The target was a DUF1579 domain-containing protein from Sphingomonadaceae.

Target sequence: MTPSLALFVALQAAAPESAPPALAPELQPLAFLVGSCWRATFPGTAIVNTHCYSAMHGGRHVRNRHIVEGAPGPYSGETIFRWDPERAQIRYDYWGSDGGYSTGTVVATDDGLSFPEESYLGVRGQRLTMRAAMRDVGPEGYEGSSEMREGEGWREMWRMRFTRIGPAPAGD

Starting binder sequence: MKEELKKELKELIDELKDEMGGFALYGSSTEAKIAMSIDVDKIDDEEKLKKAIEELKEFIKKVKENR

Predicted starting complex, target first:
Amino acid sequence: MTPSLALFVALQAAAPESAPPALAPELQPLAFLVGSCWRATFPGTAIVNTHCYSAMHGGRHVRNRHIVEGAPGPYSGETIFRWDPERAQIRYDYWGSDGGYSTGTVVATDDGLSFPEESYLGVRGQRLTMRAAMRDVGPEGYEGSSEMREGEGWREMWRMRFTRIGPAPAGD
Amino acid sequence: MKEELKKELKELIDELKDEMGGFALYGSSTEAKIAMSIDVDKIDDEEKLKKAIEELKEFIKKVKENR
């Protein structure tokens, strides 16, 4: 007995218009960022860093664009996140307006994201190793931090609160 | 004198930016971070200028050592 057409049609009720866009399953750890812009002010300064995250290519990539304003000379950069099937990792590439280039990985944590290894390559071929984290993630914000490798340890570079300031532009 | 200190501080800020790109804005010290966020020519306190200079010199040295 073939299933009735009426039953199949009834099961296909339209999804709500407000449903969030799907990301590839492997990129789901990034979902809380996607569709929003997030802003932080460097403590004790007028310098503002704004990051916007959006989906690309049907959710197979995530784009982050950011701009730092209020310092002498503006600074900006762009990150593309992807799934690396060879290593089973979320990886990213970052290009800064100074011509520098970084690569790294992202892993989910209990309350956010860890960026355990970022390799910076400067325009003269100099390298630095960084790491970062997003913690205390909620719909209104998260705490971001970054550290630089220094000998056998790590030096904290910054720690600041990012807040959601509105929707992000489309990624593609 | 203050003018020489301001010139040296500006040169160190440029050197750090050349070494670290955008990461330079995040320096490890309070006085250097403040100096990089405002107009150096408006810093009137010689002791603040000297502290920022010393902090930037130390940080730049560490950055170069960690390559």

All structures and binding effects described here were predicted computationally, and none was measured.

## Variant 1: L25P

L25, in the binder's second helix, packed against target V68. Replacing it with proline was predicted to disfavor binding strongly, and the starting design was retained. The variant could not be placed on the target with confidence. Proline lacks a backbone NH and may have distorted this contact-bearing helix.

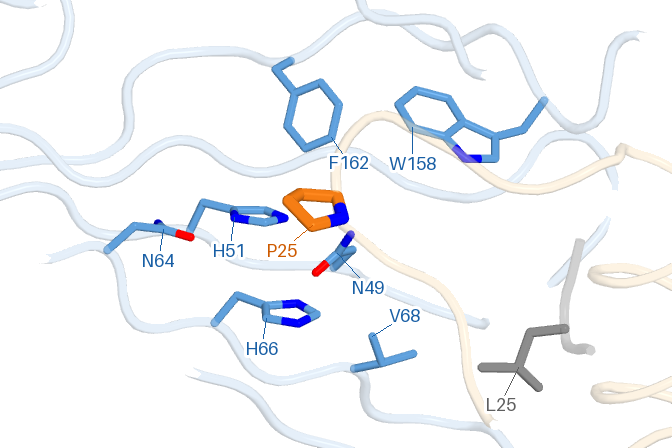
L25P laid onto the earlier design's pose near target H66, V68 and W158, with the old side chain in gray, the new one in orange and target residues in blue. In every panel, a dashed line is a polar contact in that particular model; some don't hold up in repeat predictions, and the text doesn't count them.

## Variant 2: K17Y+I38V+K62F

In the binder, K17 of the first helix grazed target P72, loop residue I38 had no stable contact, and K62 of the fourth helix lay near the like-charged target R155. Predicted binding improved relative to the starting design, and all three mutations were carried forward.

F62 packed against target M148, E150, R155 and M157, whereas V38 only brushed P72 and Y17 made no lasting contact. Exchanging a repulsive charge for a ring that covered methionines was a plausible explanation, although K62F was not tested alone.

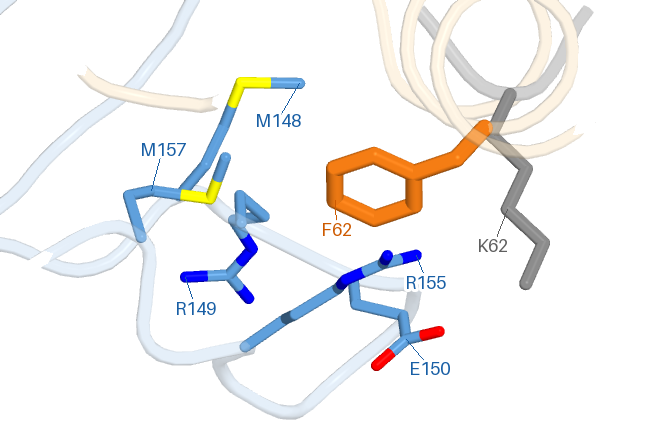
K62F beside target M148, E150, R155 and M157.

## Variant 3: G21I+S37D+R67V

Binder G21, in the loop before the second helix, lightly touched target D98 and Y120. S37, in the third helix, rested on target I47, and the terminal R67 lay near the like-charged target R124. Together, the mutations severely undermined the predicted interaction and were discarded.

No reliable pose emerged. A branched residue in a glycine turn or a carboxylate against isoleucine could each have been responsible.

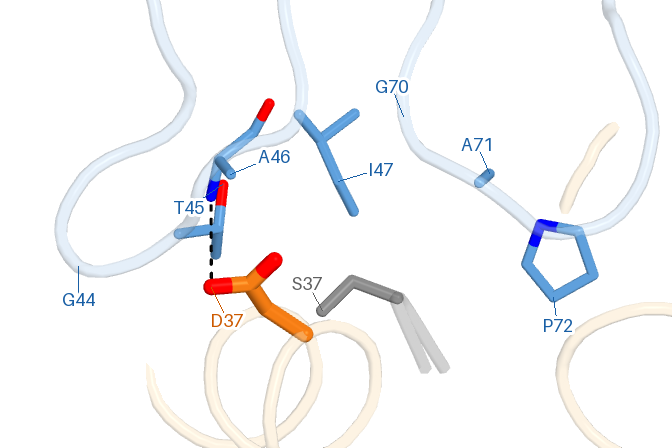
S37D near target T45, I47 and P72.

## Variant 4: G21H

This mutation changed only binder G21, at the edge of target D98 and Y120. Modelled binding was weaker than for the best design so far, and glycine was kept.

H21 packed against target Y75 and D98, but its neighbors lost contacts: the backbone hydrogen bonds from binder M20 to target Y120 and from G22 to D98, and the packing of F23 on Y94. The turn probably needed glycine's small size or flexibility to seat these residues.

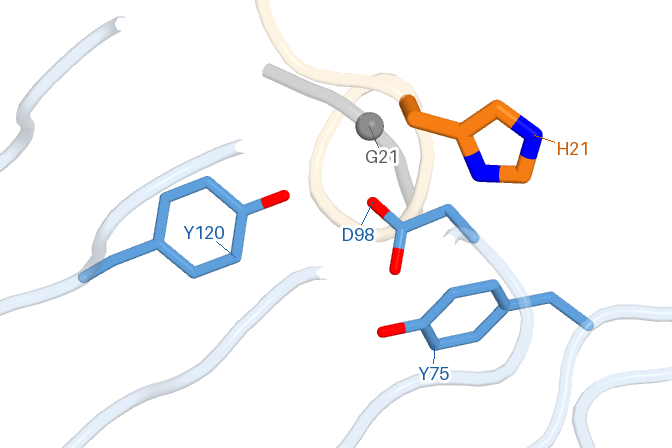
G21H beside target Y75, D98 and Y120.

## Variant 5: G22E+F23W+R67E

In the binder's second helix, G22 made a backbone hydrogen bond to target D98, and F23 packed against target Y94, Y120 and M130. Binder R67 sat near target R124. With all three replaced, predicted binding stayed about level, and the variant was not adopted.

E22 kept the backbone bond, packed on target Y75 and hydrogen-bonded to Y94. W23 lay against target E118, Y120 and M130, and E67 against Q126, while binder N66 lost its packing on E150. The site appeared to accommodate a larger ring, though gains and losses may have cancelled.

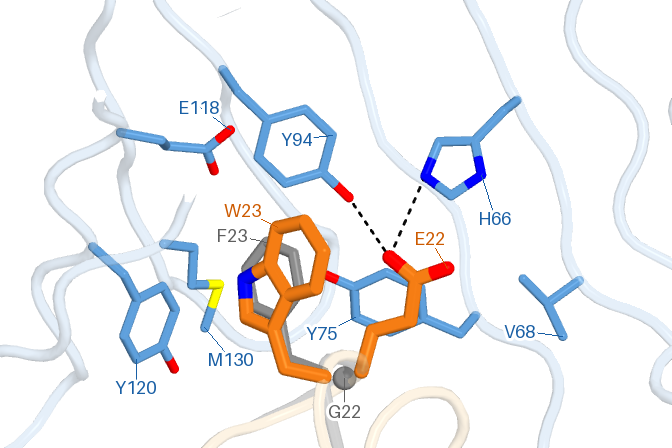
F23W and G22E among target Y75, Y94, E118, Y120 and M130.

## Variant 6: I34L

I34, in the binder's third helix, made only glancing contact with target G44 and T45. Leucine there had an essentially neutral influence on predicted binding and was not kept. L34 packed on T45, but exchanging similar aliphatic groups at this loop presumably buried little extra surface.

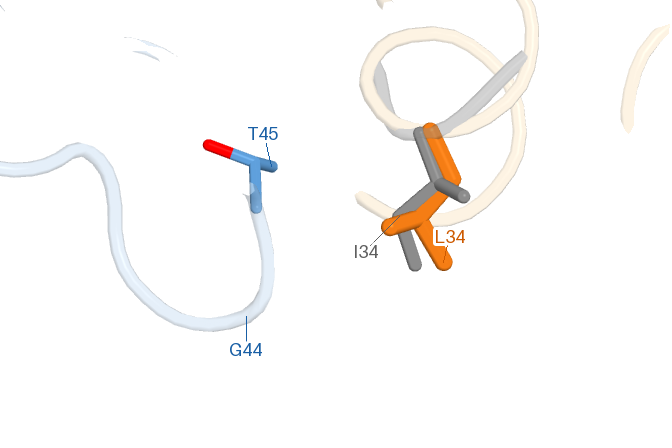
I34L beside target G44 and T45.

## Variant 7: Y26F

Y26, in the binder's second helix, packed against target F42 and W158 and hydrogen-bonded to N49. Without its hydroxyl, computed binding was nearly unchanged, and tyrosine was retained. F26 kept the aromatic contacts and added target V68, suggesting that the ring mattered more than the hydrogen bond in this largely hydrophobic site.

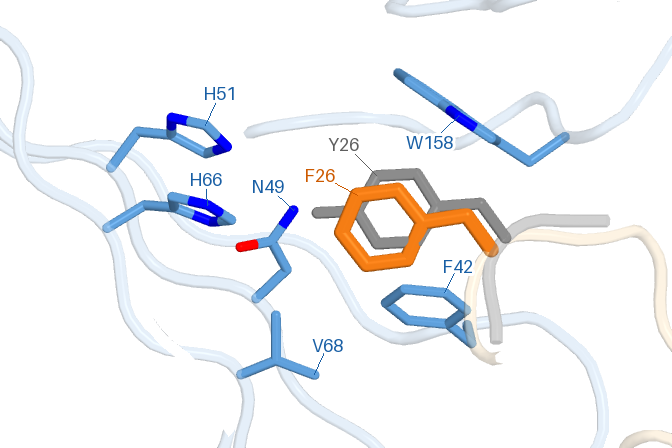
Y26F among target F42, N49, V68 and W158.

## Variant 8: M36V+V38I+F62Y

Binder M36 skimmed target A71 and P72, V38 skimmed P72, and F62 covered M148, E150, R155 and M157. The mutations undermined the predicted interaction and were not carried forward.

V36 remained marginal, and I38 had no stable contact. Y62 hydrogen-bonded to the backbone of target R149 but no longer packed on M157, and binder M20 and F23 also lost contacts. The hydroxyl may have shifted the ring, or valine may have destabilized the third helix; these effects were not separated.

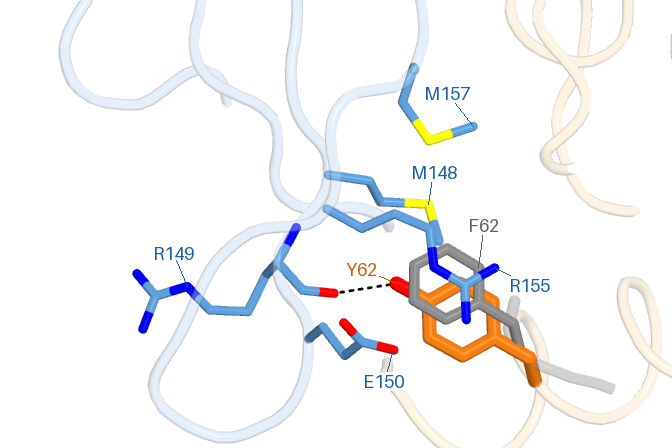
F62Y beside target M148, R149, E150, R155 and M157.

## Variant 9: Y26F+S37K+F62Q

Binder Y26 contacted target F42, N49 and W158, S37 lay on I47, and F62 occupied the patch around M148. The variant was predicted to bind far more weakly than the best design so far and was dropped.

Its position on the target was unresolved. Since Y26F alone had been neutral, the likelier causes were a long, charged residue at position 37, the loss of the ring at 62, or both.

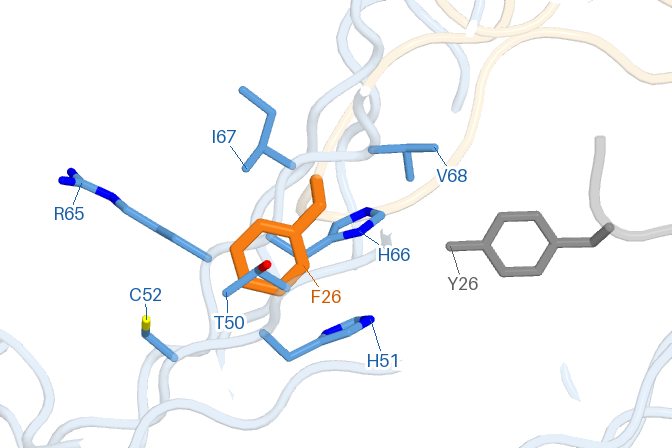
Y26F laid onto the earlier design's pose, near target H51, H66 and V68.

## Variant 10: G21K+G27N+N66Q

Binder G21 bordered target D98 and Y120, and G27 grazed M157. N66, in the fourth helix, packed on target E150 and hydrogen-bonded to the G151 backbone. Predicted binding dropped with these mutations, and none was kept.

The binder adopted a different pose, with K21 making a backbone hydrogen bond to target R124, N27 lying on Y75, and Q66 on L128 and M148. Replacing the glycines may have disrupted the original fit, consistent with G21H, but no single cause was established.

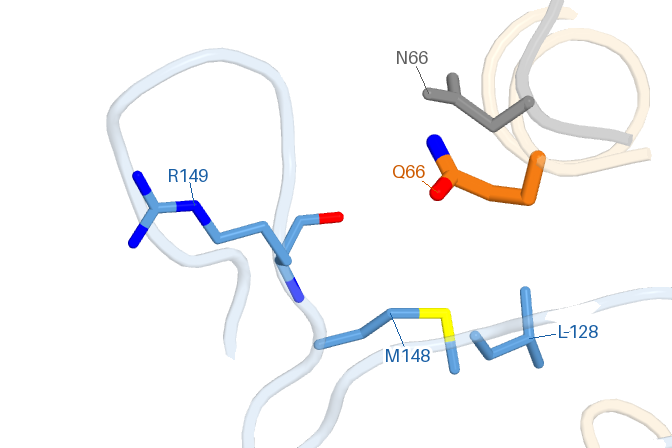
N66Q near target L128, M148 and R149, with the old binder laid onto the new pose.

## Variant 11: N66R

Here binder N66, which contacted target E150 and G151, was changed alone. Arginine was predicted to favor binding strongly, and this variant became the best design so far.

R66 packed on target L128 and formed a backbone-to-backbone hydrogen bond with R127. The first helix also resettled: binder Y17 met target P72, E19 gained a hydrogen bond to Q126, and M20 moved from L128 to Q126. Backbone bonds from binder D18 to Q126 and from M20 to Y120 were lost. Arginine's long aliphatic stem suited the leucine, and the benefit probably came from a better overall seating, since no salt bridge to R66 appeared.

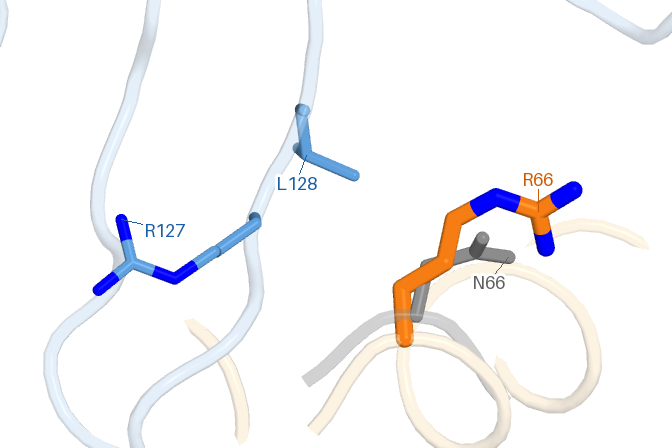
N66R beside target R127 and L128, with the old binder laid onto the new pose.

## Variant 12: S37N

In the design carrying R66, binder S37 packed against target T45 and I47. With asparagine in its place, predicted binding deteriorated sharply, so serine was retained.

N37 touched the same residues, but the recently gained contacts of binder Y17, E19 and M20 disappeared. The larger side chain probably displaced the binder. A tight space here would also fit the earlier variants containing S37D and S37K.

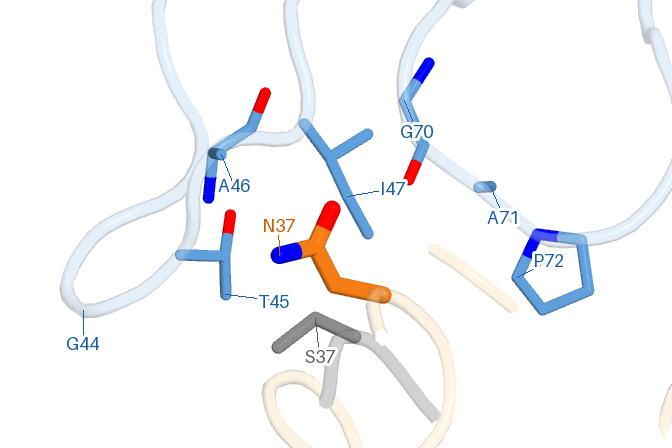
S37N near target T45, I47 and P72.

## Variant 13: D18N

D18, in the binder's first helix, formed a salt bridge and a backbone hydrogen bond with target R124. Neutralizing it left the predicted interaction essentially undisturbed, and the mutation was not adopted. N18 kept the backbone bond and replaced the salt bridge with a hydrogen bond. A polar partner apparently sufficed, perhaps because binder E19 also paired with R124.

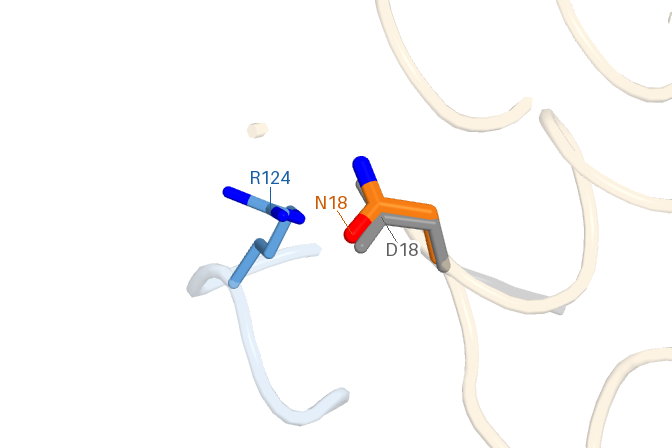
D18N beside target R124.

## Variant 14: G27A

G27, in the binder's second helix, made a backbone hydrogen bond to target R155. The alanine variant was computed to be roughly equivalent to the best design so far, which was retained. A27 preserved the bond, while binder F23 exchanged target L128 and M148 for Y75. Small adjustments seemed enough to absorb a methyl group.

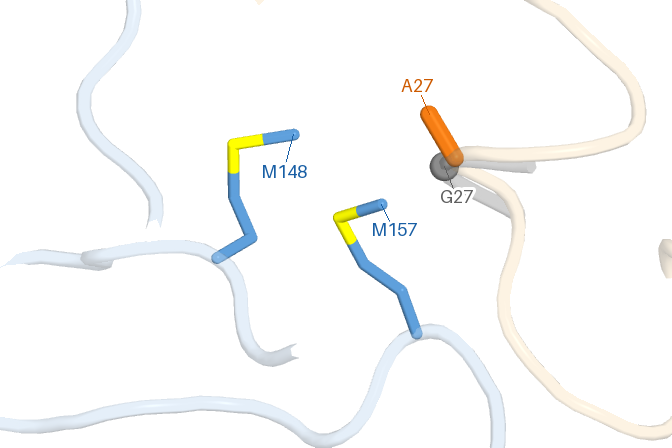
G27A near target M148 and M157.

## Variant 15: V63L

V63, in the binder's fourth helix, packed against target L128. With leucine, predicted binding fell, and valine was kept. L63 still touched L128, and binder M20 gained target Y120, but E19 lost its salt bridge to R124. The longer side chain may have disturbed how the first and fourth helices met the target.

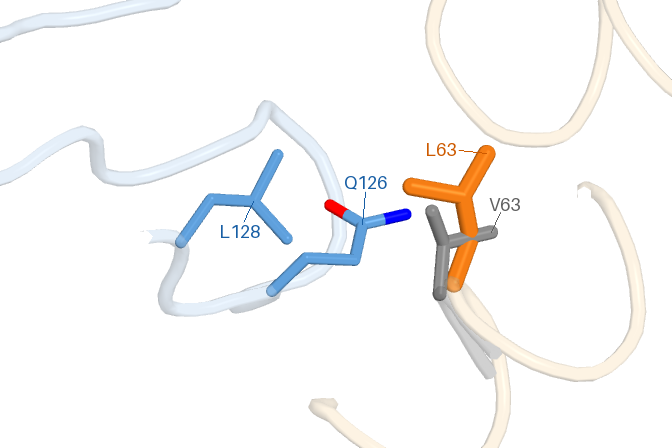
V63L beside target Q126 and L128.

## Variant 16: K2L+I34L+V63L

Binder K2 had no stable target contact, I34 skirted target P43, G44 and T45, and V63 rested on L128. The combination was predicted to disfavor binding and was set aside.

L2 made no lasting contact, L34 packed on target G44 and T45, and L63 stayed on L128. Binder M20 gained target Y120 and L128, while S29 lost its hydrogen bond to R155. V63L, unfavorable alone, was the most likely cause.

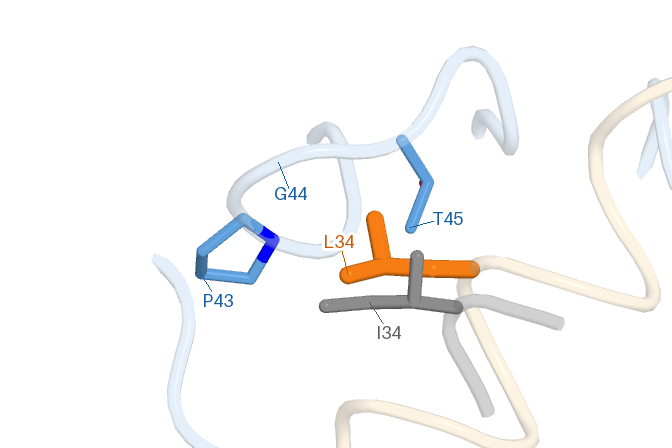
I34L beside target P43, G44 and T45.

## Variant 17: I34L+I43V+V63L

Binder I34, beside target P43 to T45, and V63, on L128, were changed together with I43, a loop residue lacking stable target contacts. Relative to the best design so far, modelled binding deteriorated, and the variant was not kept.

V43 did not engage the target, and the leucines packed as in the preceding variant. Binder S29 again lost target R155, and M20 again shifted toward Y120. That shift accompanied every V63L variant, suggesting a shared change in fit.

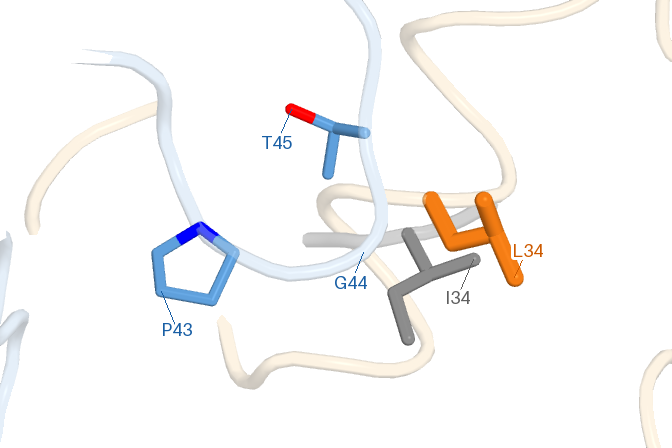
I34L near target P43, G44 and T45.

## Variant 18: M20D+M36L+R67K

Binder M20 packed on target Q126, M36 brushed P72, and R67 lay near R124. These mutations greatly undermined the predicted interaction and were discarded.

The model gave no dependable pose. M20D was the least conservative change, putting a carboxylate near target Y120, L128 and the acidic D98, but its role remained an inference.

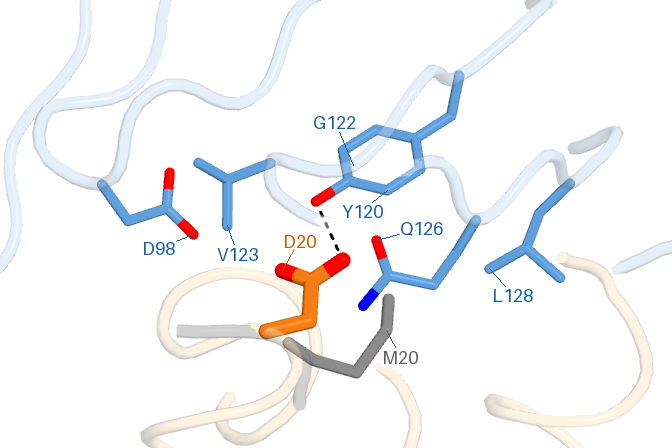
M20D near target D98, Y120, Q126 and L128.

## Variant 19: E19W+S29D+F62M

Binder E19 formed a salt bridge with target R124 and hydrogen bonds with Q126. Loop residue S29 hydrogen-bonded to target R155, and F62 packed on L128, M148 and E150. Predicted binding was much weaker than for the best design so far, and the mutations were not kept.

W19 packed on target Q126 and kept the backbone bond, but lost the salt bridge and the other hydrogen bond. D29 formed a salt bridge with target R155, and M62 contacted M148, E150 and R155 but not L128. The new ion pair evidently did not offset the other changes, whose individual costs were unknown.

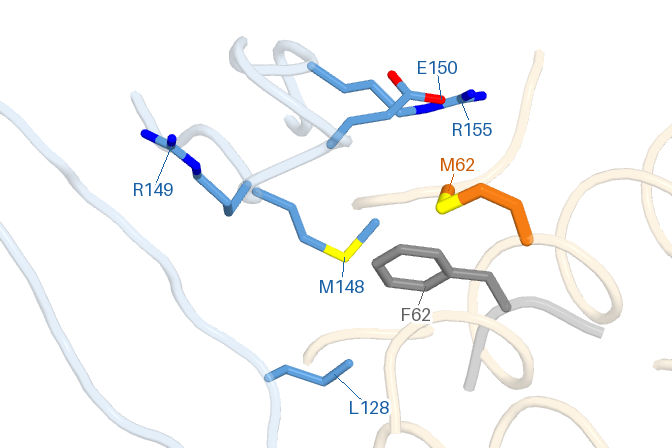
F62M among target L128, M148, E150 and R155.

## Final design and target preferences

The best design overall was variant 11, carrying K17Y+I38V+K62F+N66R. It was predicted to bind far better than the starting design, with a confidently modelled interface.

Final binder sequence: MKEELKKELKELIDELYDEMGGFALYGSSTEAKIAMSVDVDKIDDEEKLKKAIEELKEFIKFVKERR

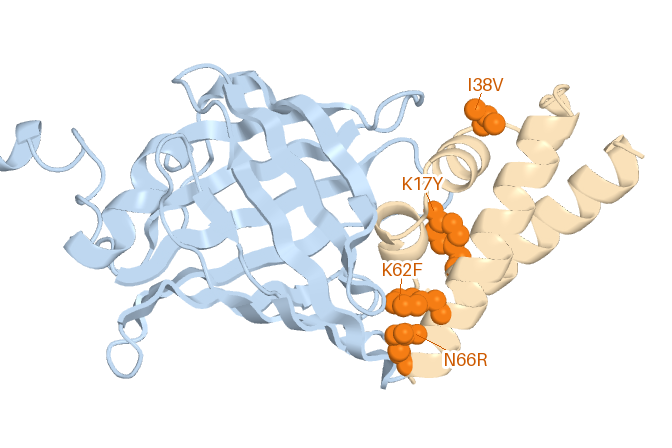
The final complex, with the target in pale blue, the binder in pale orange and side chains that differ from the start as orange spheres.

The predictions favored aromatic binder residues over the target's hydrophobic surfaces: position 23 against Y120, L128, M130 and M148, position 26 against F42, V68 and W158, and position 62 against L128, M148 and E150. The hydroxyl at 26 was dispensable, whereas phenylalanine was preferred at 62, although only combined mutations tested it. Beside target L128, the models favored compact valine at binder position 63 and arginine at 66, the clearest single gain.

Polar binder residues at 18 and 19 complemented target R124 and Q126, with no charge required at 18. Small residues were favored at close approaches: glycine at 21, glycine or alanine at 27, and serine at 37 against target T45 and I47.

The predictions argued against proline at binder position 25, enlargement of 21, 37 or 63 and, less certainly, aspartate at 20 or tryptophan at 19. An added local contact often brought no predicted benefit when it came with losses elsewhere in the interface.